The target is the thiol:disulfide interchange protein DsbD N-terminal domain-containing protein from a Saprospiraceae bacterium, possibly one domain of it: MYILIFLFPYFFTSIYVPEFQKSTPVRWSFEIKKINNTEFEILATATIEKGWILYSQFTDDNGPVPTQFVIDEQVVRFEEKTTSMKEFDPLFEVEVIKFKDKAIFSKIIKKSATGKVNGYVTFMTCDGAKCLPPTDVNFNLDIN

The starting design is a 65-residue minibinder: NRELFERLFSMSPEELAEEYPEFMPPPIYPDEIRRYFRSLGLSKEEARAVARYFFLALKEYLKRQ

Predicted complex (target, then binder):
Amino acid sequence: MYILIFLFPYFFTSIYVPEFQKSTPVRWSFEIKKINNTEFEILATATIEKGWILYSQFTDDNGPVPTQFVIDEQVVRFEEKTTSMKEFDPLFEVEVIKFKDKAIFSKIIKKSATGKVNGYVTFMTCDGAKCLPPTDVNFNLDIN
Amino acid sequence: NRELFERLFSMSPEELAEEYPEFMPPPIYPDEIRRYFRSLGLSKEEARAVARYFFLALKEYLKRQ
Repeated sequence: MYILIFLFPYFFTSIYVPEFQKSTPVRWSFEIKKINNTEFEILATATIEKGWILYSQFTDDNGPVPTQFVIDEQVVRFEEKTTSMKEFDPLFEVEVIKFKDKAIFSKIIKKSATGKVNGYVTFMTCDGAKCLPPTDVNFNLDIN
Repeated sequence: NRELFERLFSMSPEELAEEYPEFMPPPIYPDEIRRYFRSLGLSKEEARAVARYFFLALKEYLKRQ
């Protein structure tokens, strides 16, 4: 669900806020900006509630579900821009790589023929005792 | 127990929810799932893999609701 309250001051920047996420401890937002005539940067930001964590894309896939981005049906590796922590996780009894507070992911892509970028992020979040189910958050961005 | 392990990975999300209703509603407690299957004879690694399978099954189950 989009917030429809105030539409017109923002018509020069494509900012996509996924449907209502009030009840989730991890909230995502996505931006796309022009780098040059052929390349654009996607910036994905996860805001993480105090006490909860998000698992890095590079966490071994033997415990929690690592963060994974898919663009146009292909798994895509993003650059992780914020500091992660490599720690033993007693819930899974394995070493994990995790973020607290905020995680920022970046990917430079080439201009698409349609001017649109469609994808999703799959992620899992836990609070040290319990986890929510792995979840997909869709994003639909316009290259302008 | 290899037989139990293999059977679990052949089960659909709906079958898991019917047979293990205590593990399928969120939130998920990974240590509880691992301990239960360890008590049934699964190895440490097997129980971790089962817990992960329950996470993925729960994801698919919730998408269908």

The site consists mostly of target loops, spanning D61 to P66, P90 to F92 and A129 to P134, with neighboring strands adding E93, V94, T122, M124 and D136. It mixes nonpolar side chains with acidic ones. The binder meets it with a loop at positions 26 to 29 and with helices 3 and 4.

All structures and binding effects here are computed, and would need experiments to confirm them. Edits are always in the binder.

## Mutant 1: E6A

Problem: What happens when E6A removes a negative charge from helix 1?

Solution: The predicted effect is neutral. Neither glutamate nor alanine makes a lasting contact with the target, which probably explains the tolerance. Binder I28 loses contact with target P133 at no evident cost. The starting design remains the running best.

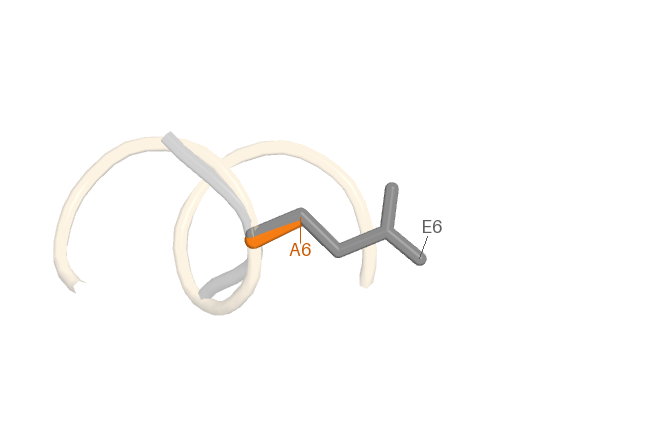
E6A is shown with the old side chain gray and the new one orange; target residues, blue in close-ups, are too distant to appear here. Dashes in these pictures mark polar contacts in a single prediction; a bond that most other predictions lack is treated as absent in the text.

## Mutant 2: R34Y

Problem: How does the design fare when R34Y puts a tyrosine in helix 3?

Solution: The calculation strongly disfavors it. Arginine hydrogen bonds to the backbone of target P90 and L91, lies against target F92 and E93, and forms a salt bridge with the latter. Tyrosine still meets target F92 and hydrogen bonds to E93, but gives up those backbone bonds and the bridge. A rigid ring may suit this spot less well than a flexible chain. The edit is dropped.

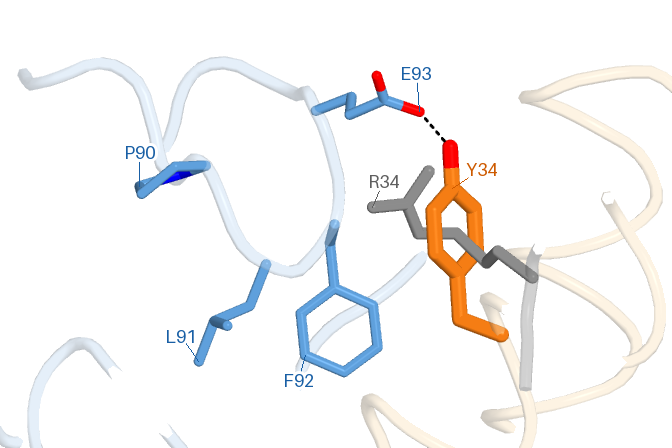
R34Y is shown beside target P90, L91, F92 and E93.

## Mutant 3: Y29D/K59Y

Problem: What does Y29D/K59Y do, with one edit in the loop and one in helix 4?

Solution: The predicted effect is negative. Binder Y29 rests against target K130, whereas aspartate only grazes target L91, A129 and K130. At position 59, tyrosine keeps the contact with target P134, adds T122, and replaces the salt bridge to D136 with a hydrogen bond. This pair alone cannot show which edit is responsible, and neither is kept.

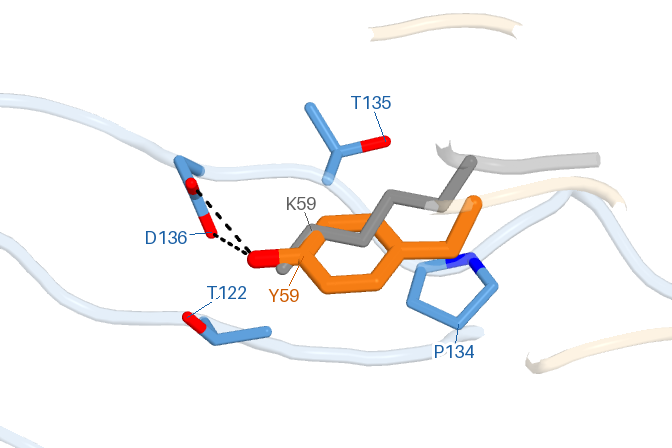
K59Y appears with target T122, P134, T135 and D136.

## Mutant 4: L58S

Problem: Does it matter when L58S makes a helix 4 side chain small and polar?

Solution: The calculation is essentially indifferent. Serine touches target P133 as leucine does, although binder I28 loses its own contact with that proline. A large hydrophobic side chain seems unnecessary at position 58. The running best is unchanged.

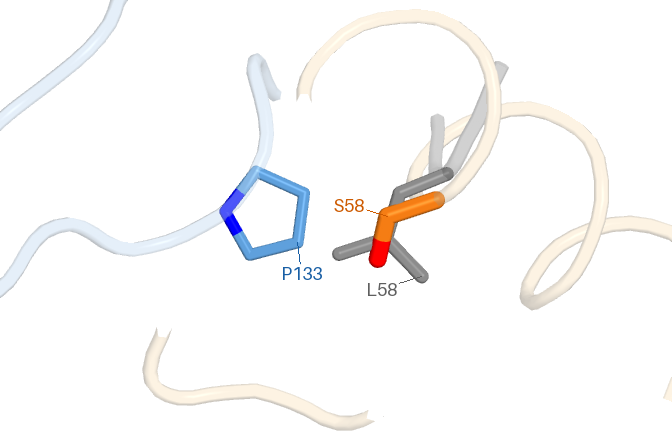
L58S is shown next to target P133.

## Mutant 5: P30L

Problem: What follows when P30L exchanges one nonpolar residue for another in helix 3?

Solution: The predicted effect is strongly negative. Proline nestles against target L91, F92 and C131, while the leucine mutant cannot be placed reliably on the target. Proline's compact ring and constrained backbone may both matter to the fit, and it stays.

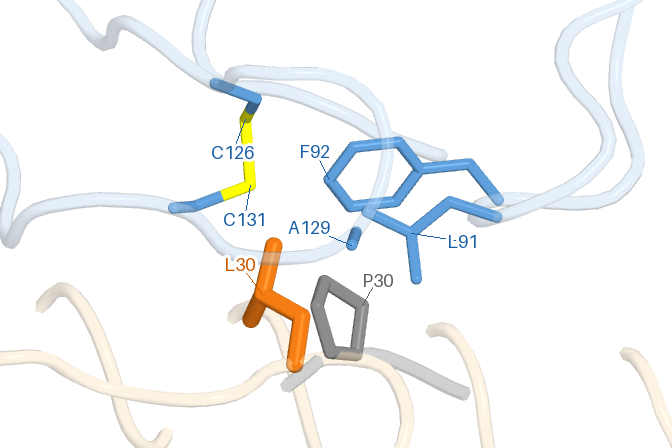
P30L is shown among target L91, F92, C126, A129 and C131.

## Mutant 6: I28K

Problem: How does the design respond when I28K brings a positive charge into the loop?

Solution: This mutant is heavily disfavored by the calculation. Isoleucine contacts target C131 and P133, and its backbone hydrogen bonds to that of C131. With lysine, the binding geometry becomes uncertain. Lysine has the same backbone groups, so the isoleucine side chain may be what positions the loop for that bond. The edit is discarded.

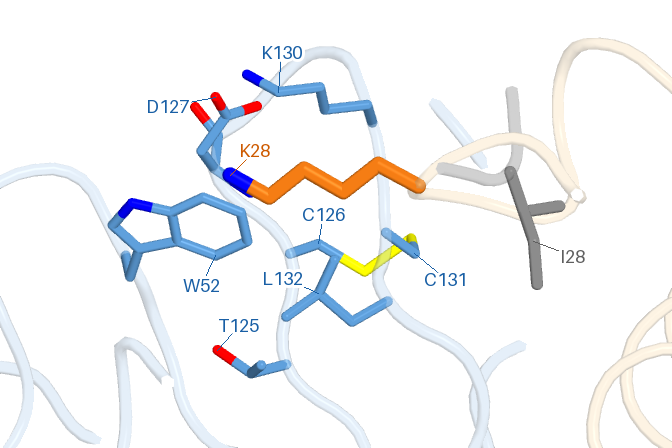
I28K is laid onto the earlier design's pose, near target residues including W52, K130, C131 and L132.

## Mutant 7: P26F/R48N

Problem: What comes of P26F/R48N, which enlarges a loop residue and shortens one in helix 4?

Solution: The calculation disfavors the pair. Phenylalanine touches target P133, as proline does. Asparagine retains arginine's hydrogen bond to the backbone of target F92 and adds one to N62, but loses the packing against N62, G63 and V94. Its shorter reach could be the cost, though the two edits cannot be separated here. Both are dropped.

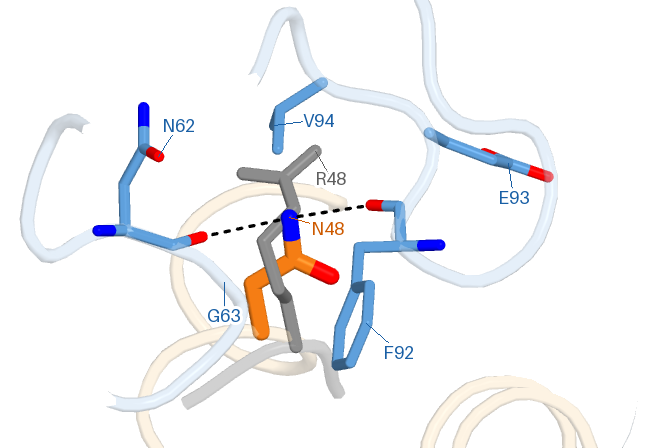
R48N is drawn with target N62, G63, F92, E93 and V94.

## Mutant 8: R34F

Problem: What does R34F do, placing a ring without a hydroxyl in helix 3?

Solution: Its predicted effect is sharply negative. Arginine bonds to the backbone of target P90 and L91 and pairs with E93, whereas phenylalanine yields no dependable model of the complex. Together with R34Y, this suggests that aromatic rings fit poorly here. The starting design is still the running best.

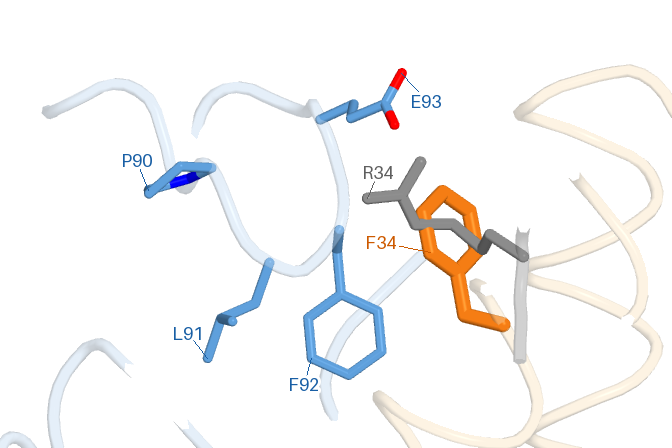
R34F appears beside target P90, L91, F92 and E93.

## Mutant 9: P26D

Problem: How does P26D, an acidic replacement for a loop proline, affect the design?

Solution: It is favored by the calculation. Aspartate preserves the contact with target P133, and new contacts appear elsewhere: binder D31 with target L91, binder L56 with target V65, and binder K59 with target T122. Removing the proline may let the binder settle differently. Attraction to nearby target K22 is also conceivable, though no salt bridge is seen. P26D is carried forward in the new running best.

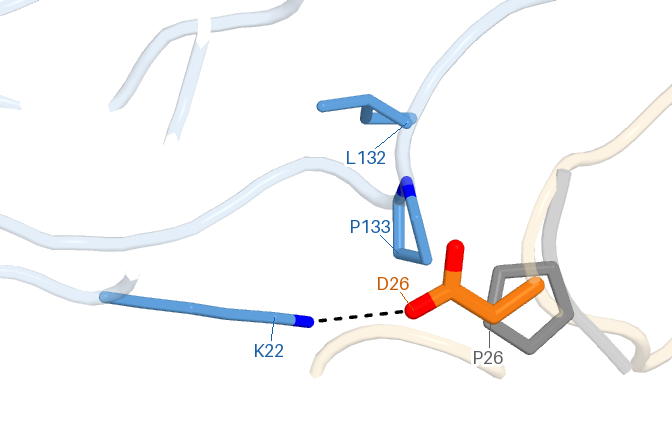
P26D is shown with target K22, L132 and P133.

## Mutant 10: K59R

Problem: What is the effect of K59R, which swaps one basic residue for another in helix 4?

Solution: The predicted effect is large and negative. Both residues contact target T122 and P134 and form a salt bridge with D136. Arginine adds a hydrogen bond to target T122 and loses contact with T135. These modest differences do not explain so large a drop. Lysine stays.

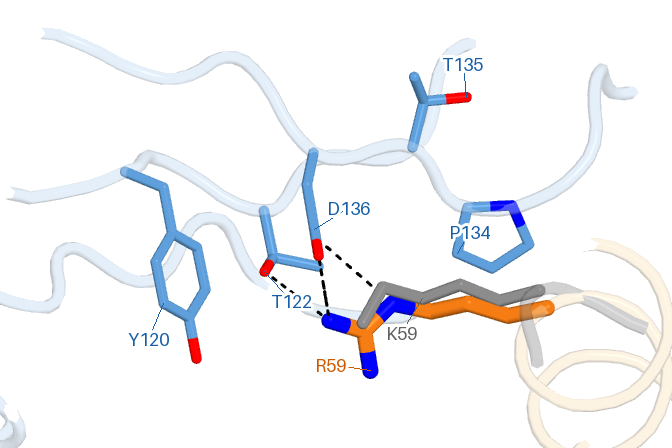
K59R is shown among target Y120, T122, P134, T135 and D136.

## Mutant 11: D31V

Problem: What happens when D31V makes an acidic position in helix 3 nonpolar?

Solution: The calculation shows no clear preference. Valine leans on target L91 just as aspartate does, while binder R48 loses a hydrogen bond to the backbone of target N62. Extra hydrophobicity seems to offer little here, and the edit is not kept.

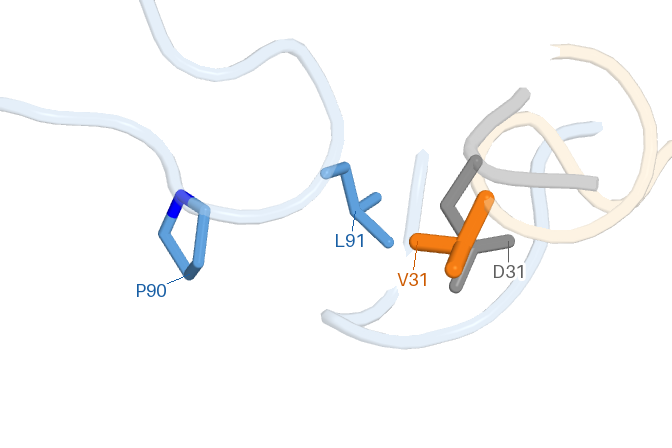
D31V is drawn next to target P90 and L91.

## Mutant 12: P30L

Problem: How does P30L in helix 3 fare now that the binder carries D26?

Solution: It is again strongly disfavored by the calculation. Proline still sits against target L91, F92 and C131, and leucine again leaves the binder's placement in doubt. The same result in two backgrounds supports a specific need for proline's shape. The running best stands.

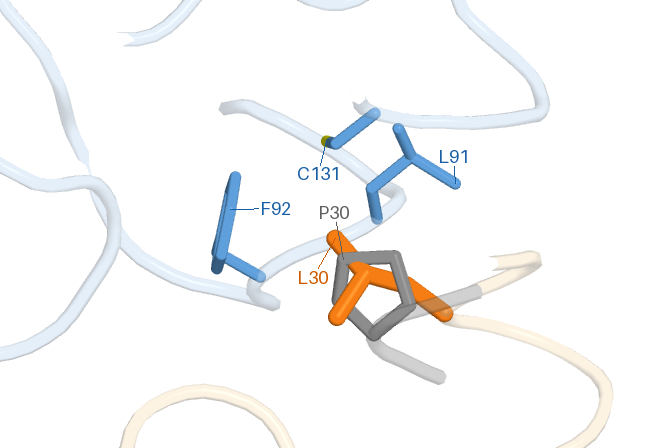
P30L appears with target L91, F92 and C131.

## Mutant 13: R48F

Problem: What results when R48F trades a charge in helix 4 for an aromatic ring?

Solution: The predicted effect is strongly negative. Phenylalanine keeps the contact with target V94, but its ring cannot supply arginine's hydrogen bond to the backbone of target N62. Binder D31 also loses touch with target L91. Considered alongside the mutant containing R48N, this suggests that the position needs both reach and hydrogen bond donors. Arginine is retained.

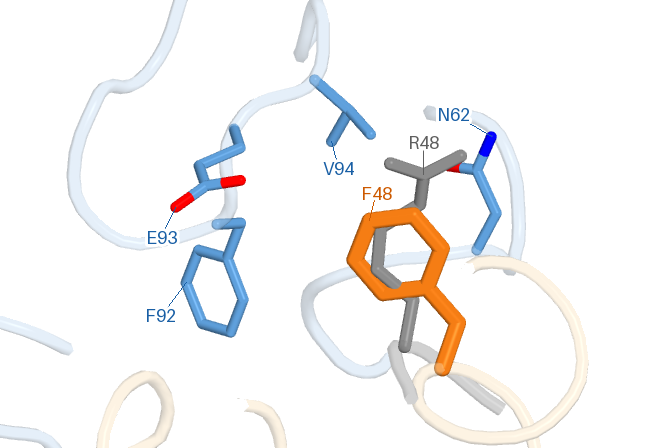
R48F is shown beside target N62, F92, E93 and V94.

## Mutant 14: P27Y/K63Y

Problem: What does P27Y/K63Y do by adding tyrosines to the loop and helix 4?

Solution: The calculation disfavors it by a wide margin. At position 27, tyrosine keeps proline's contact with target K130 and adds L132, but neighboring binder D26 loses target P133. At position 63, lysine's salt bridge to target D136 disappears, and tyrosine finds no stable partner. A disturbed loop, the lost charge pair or both could be responsible. Neither edit is kept.

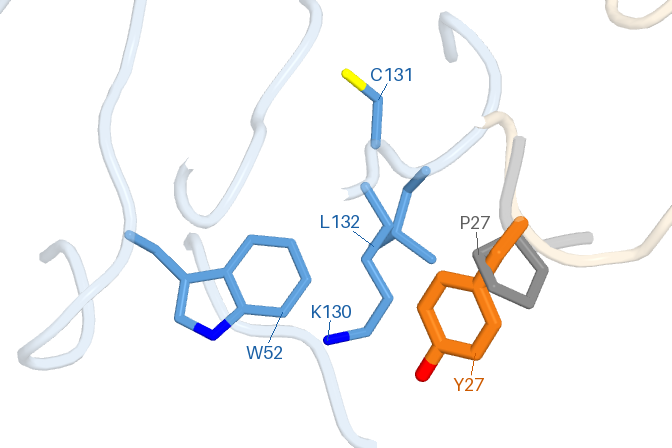
P27Y is drawn with target W52, K130, C131 and L132.

## Mutant 15: I28A

Problem: How does the design respond when I28A trims a loop side chain to a methyl group?

Solution: A large negative effect is predicted. In the running best, isoleucine's steady contact is its backbone hydrogen bond with target C131, yet alanine gives no trustworthy binding arrangement. Since lysine also fares badly, a branched hydrophobic side chain may be needed to hold this backbone in place. Isoleucine stays.

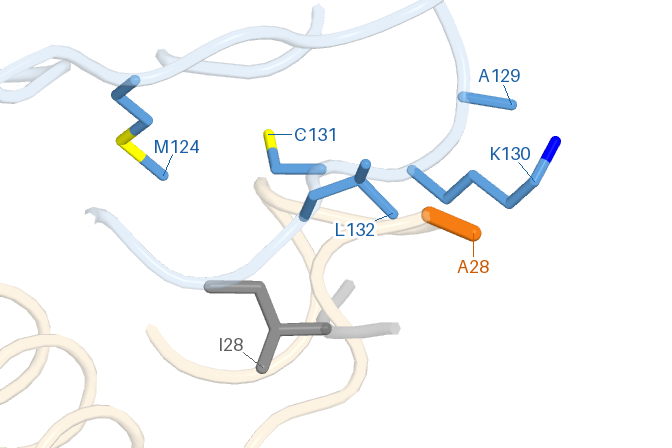
I28A is superimposed on the earlier design's pose, with target M124, A129, K130, C131 and L132.

## Mutant 16: D31K

Problem: What follows when D31K reverses a charge in helix 3?

Solution: The predicted effect is positive. Lysine keeps aspartate's contact with target L91. Binder R48 gains a hydrogen bond to the backbone of target E93 and loses the one to N62, while binder R34 loses its packing against target E93 but keeps the salt bridge. Because valine is neutral here, the gain may come from adding positive charge near target E93, although lysine forms no bridge to it. D31K joins P26D in the running best.

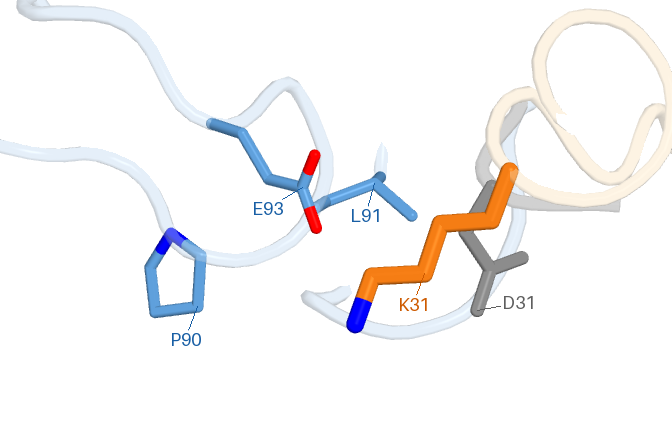
D31K appears beside target P90, L91 and E93.

## Mutant 17: R34L/F55V

Problem: What comes of R34L/F55V, which puts smaller aliphatic residues in helices 3 and 4?

Solution: The calculation favors this pair. Leucine lies against target F92 and E93, giving up arginine's salt bridge and its hydrogen bond to the backbone of target L91. Valine retains phenylalanine's contacts with target F92, M124 and P134 but loses V65.

Binder K31 now forms a backbone-to-backbone hydrogen bond with target L91 in place of its packing contact, and binder K44 and R48 gain contacts with target E93 and G63, respectively. Smaller side chains may let the helices seat differently, but neither edit can be credited alone. Both enter the running best.

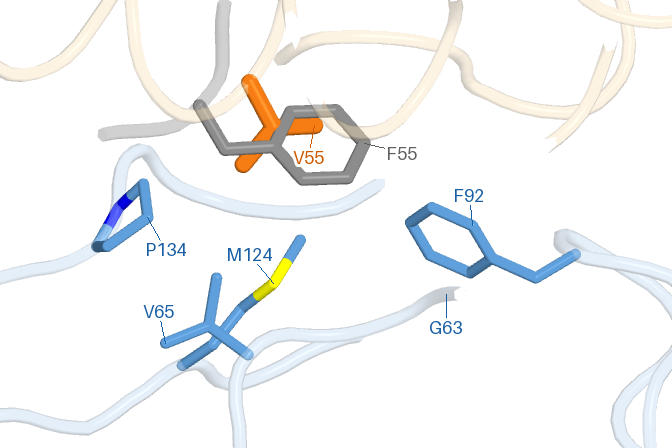
F55V is shown among target G63, V65, F92, M124 and P134.

## Mutant 18: L34K

Problem: What happens when L34K returns a positive charge to this helix 3 position?

Solution: The predicted effect is negative. Lysine forms a salt bridge with target E93 and a hydrogen bond to the backbone of L91, but lacks leucine's packing against F92 and E93. Binder K31 loses its backbone bond to target L91, and binder R48 loses packing against target N62 and G63. In this background, nonpolar fit seems worth more than the charge pair. Leucine stays.

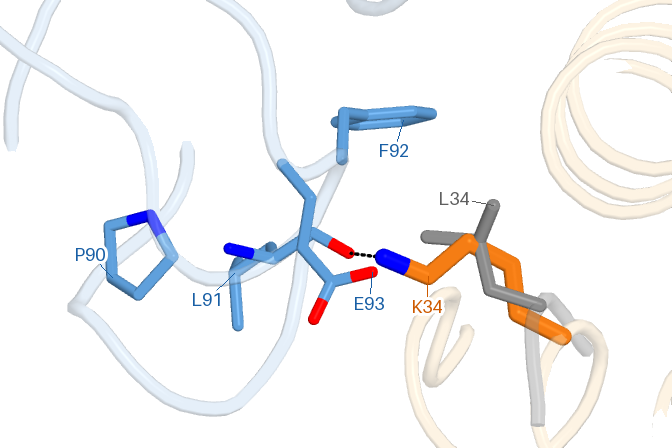
L34K is drawn beside target P90, L91, F92 and E93.

## Mutant 19: K59Y

Problem: How does K59Y in helix 4 fare as a single edit?

Solution: It is neither favored nor disfavored by the calculation. Tyrosine keeps the contact with target P134, and its packing and hydrogen bonds with target T122 and D136 may offset the lost salt bridge. This points toward Y29D as the liability in mutant 3, although the background has since changed. The running best keeps lysine.

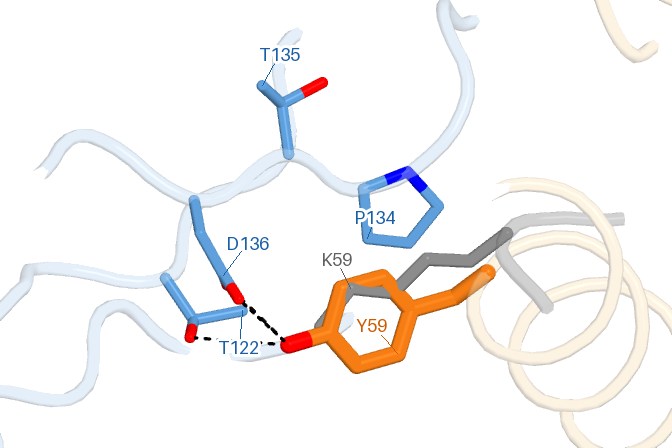
K59Y is shown with target T122, P134, T135 and D136.

## What the predictions favor

The overall best is mutant 17, which carries P26D/D31K/R34L/F55V. The calculation strongly favors it over the starting design and models its interface with confidence.

Its sequence is: NRELFERLFSMSPEELAEEYPEFMPDPIYPKEILRYFRSLGLSKEEARAVARYFVLALKEYLKRQ

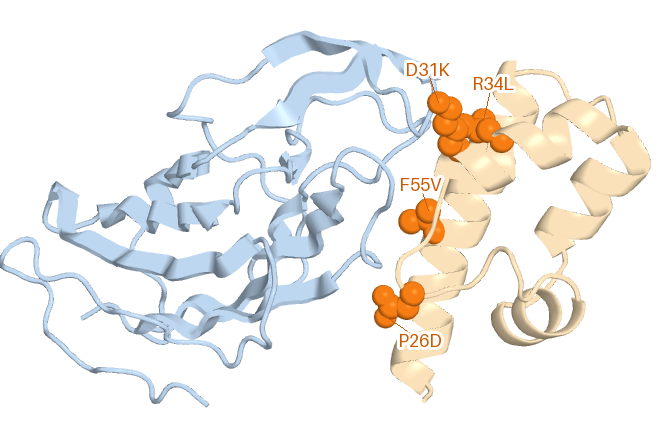
The final complex shows the target in pale blue and the binder in pale orange, with side chains that differ from the start as orange spheres.

The predictions favor a binder that preserves I28 and P30, the first pairing its backbone with target C131 and the second fitting compactly against target L91, F92 and C131. They also favor arginine at position 48, a long hydrogen bond donor that spans target N62 and G63 on one side and F92 to V94 on the other.

Around these anchors, the calculation prefers aspartate at binder position 26, lysine at 31, and the aliphatic combination of L34 and V55 against target F92. Binder position 59, facing target P134 and D136, accepts lysine or tyrosine, while positions 6 and 58 tolerate the smaller residues tried.

The predictions argue against aromatic rings at binder position 34, lysine in place of L34, phenylalanine at 48, arginine at 59, leucine at 30, and lysine or alanine at 28. They also lean toward keeping binder P27, Y29 and K63, though that evidence comes only from paired edits.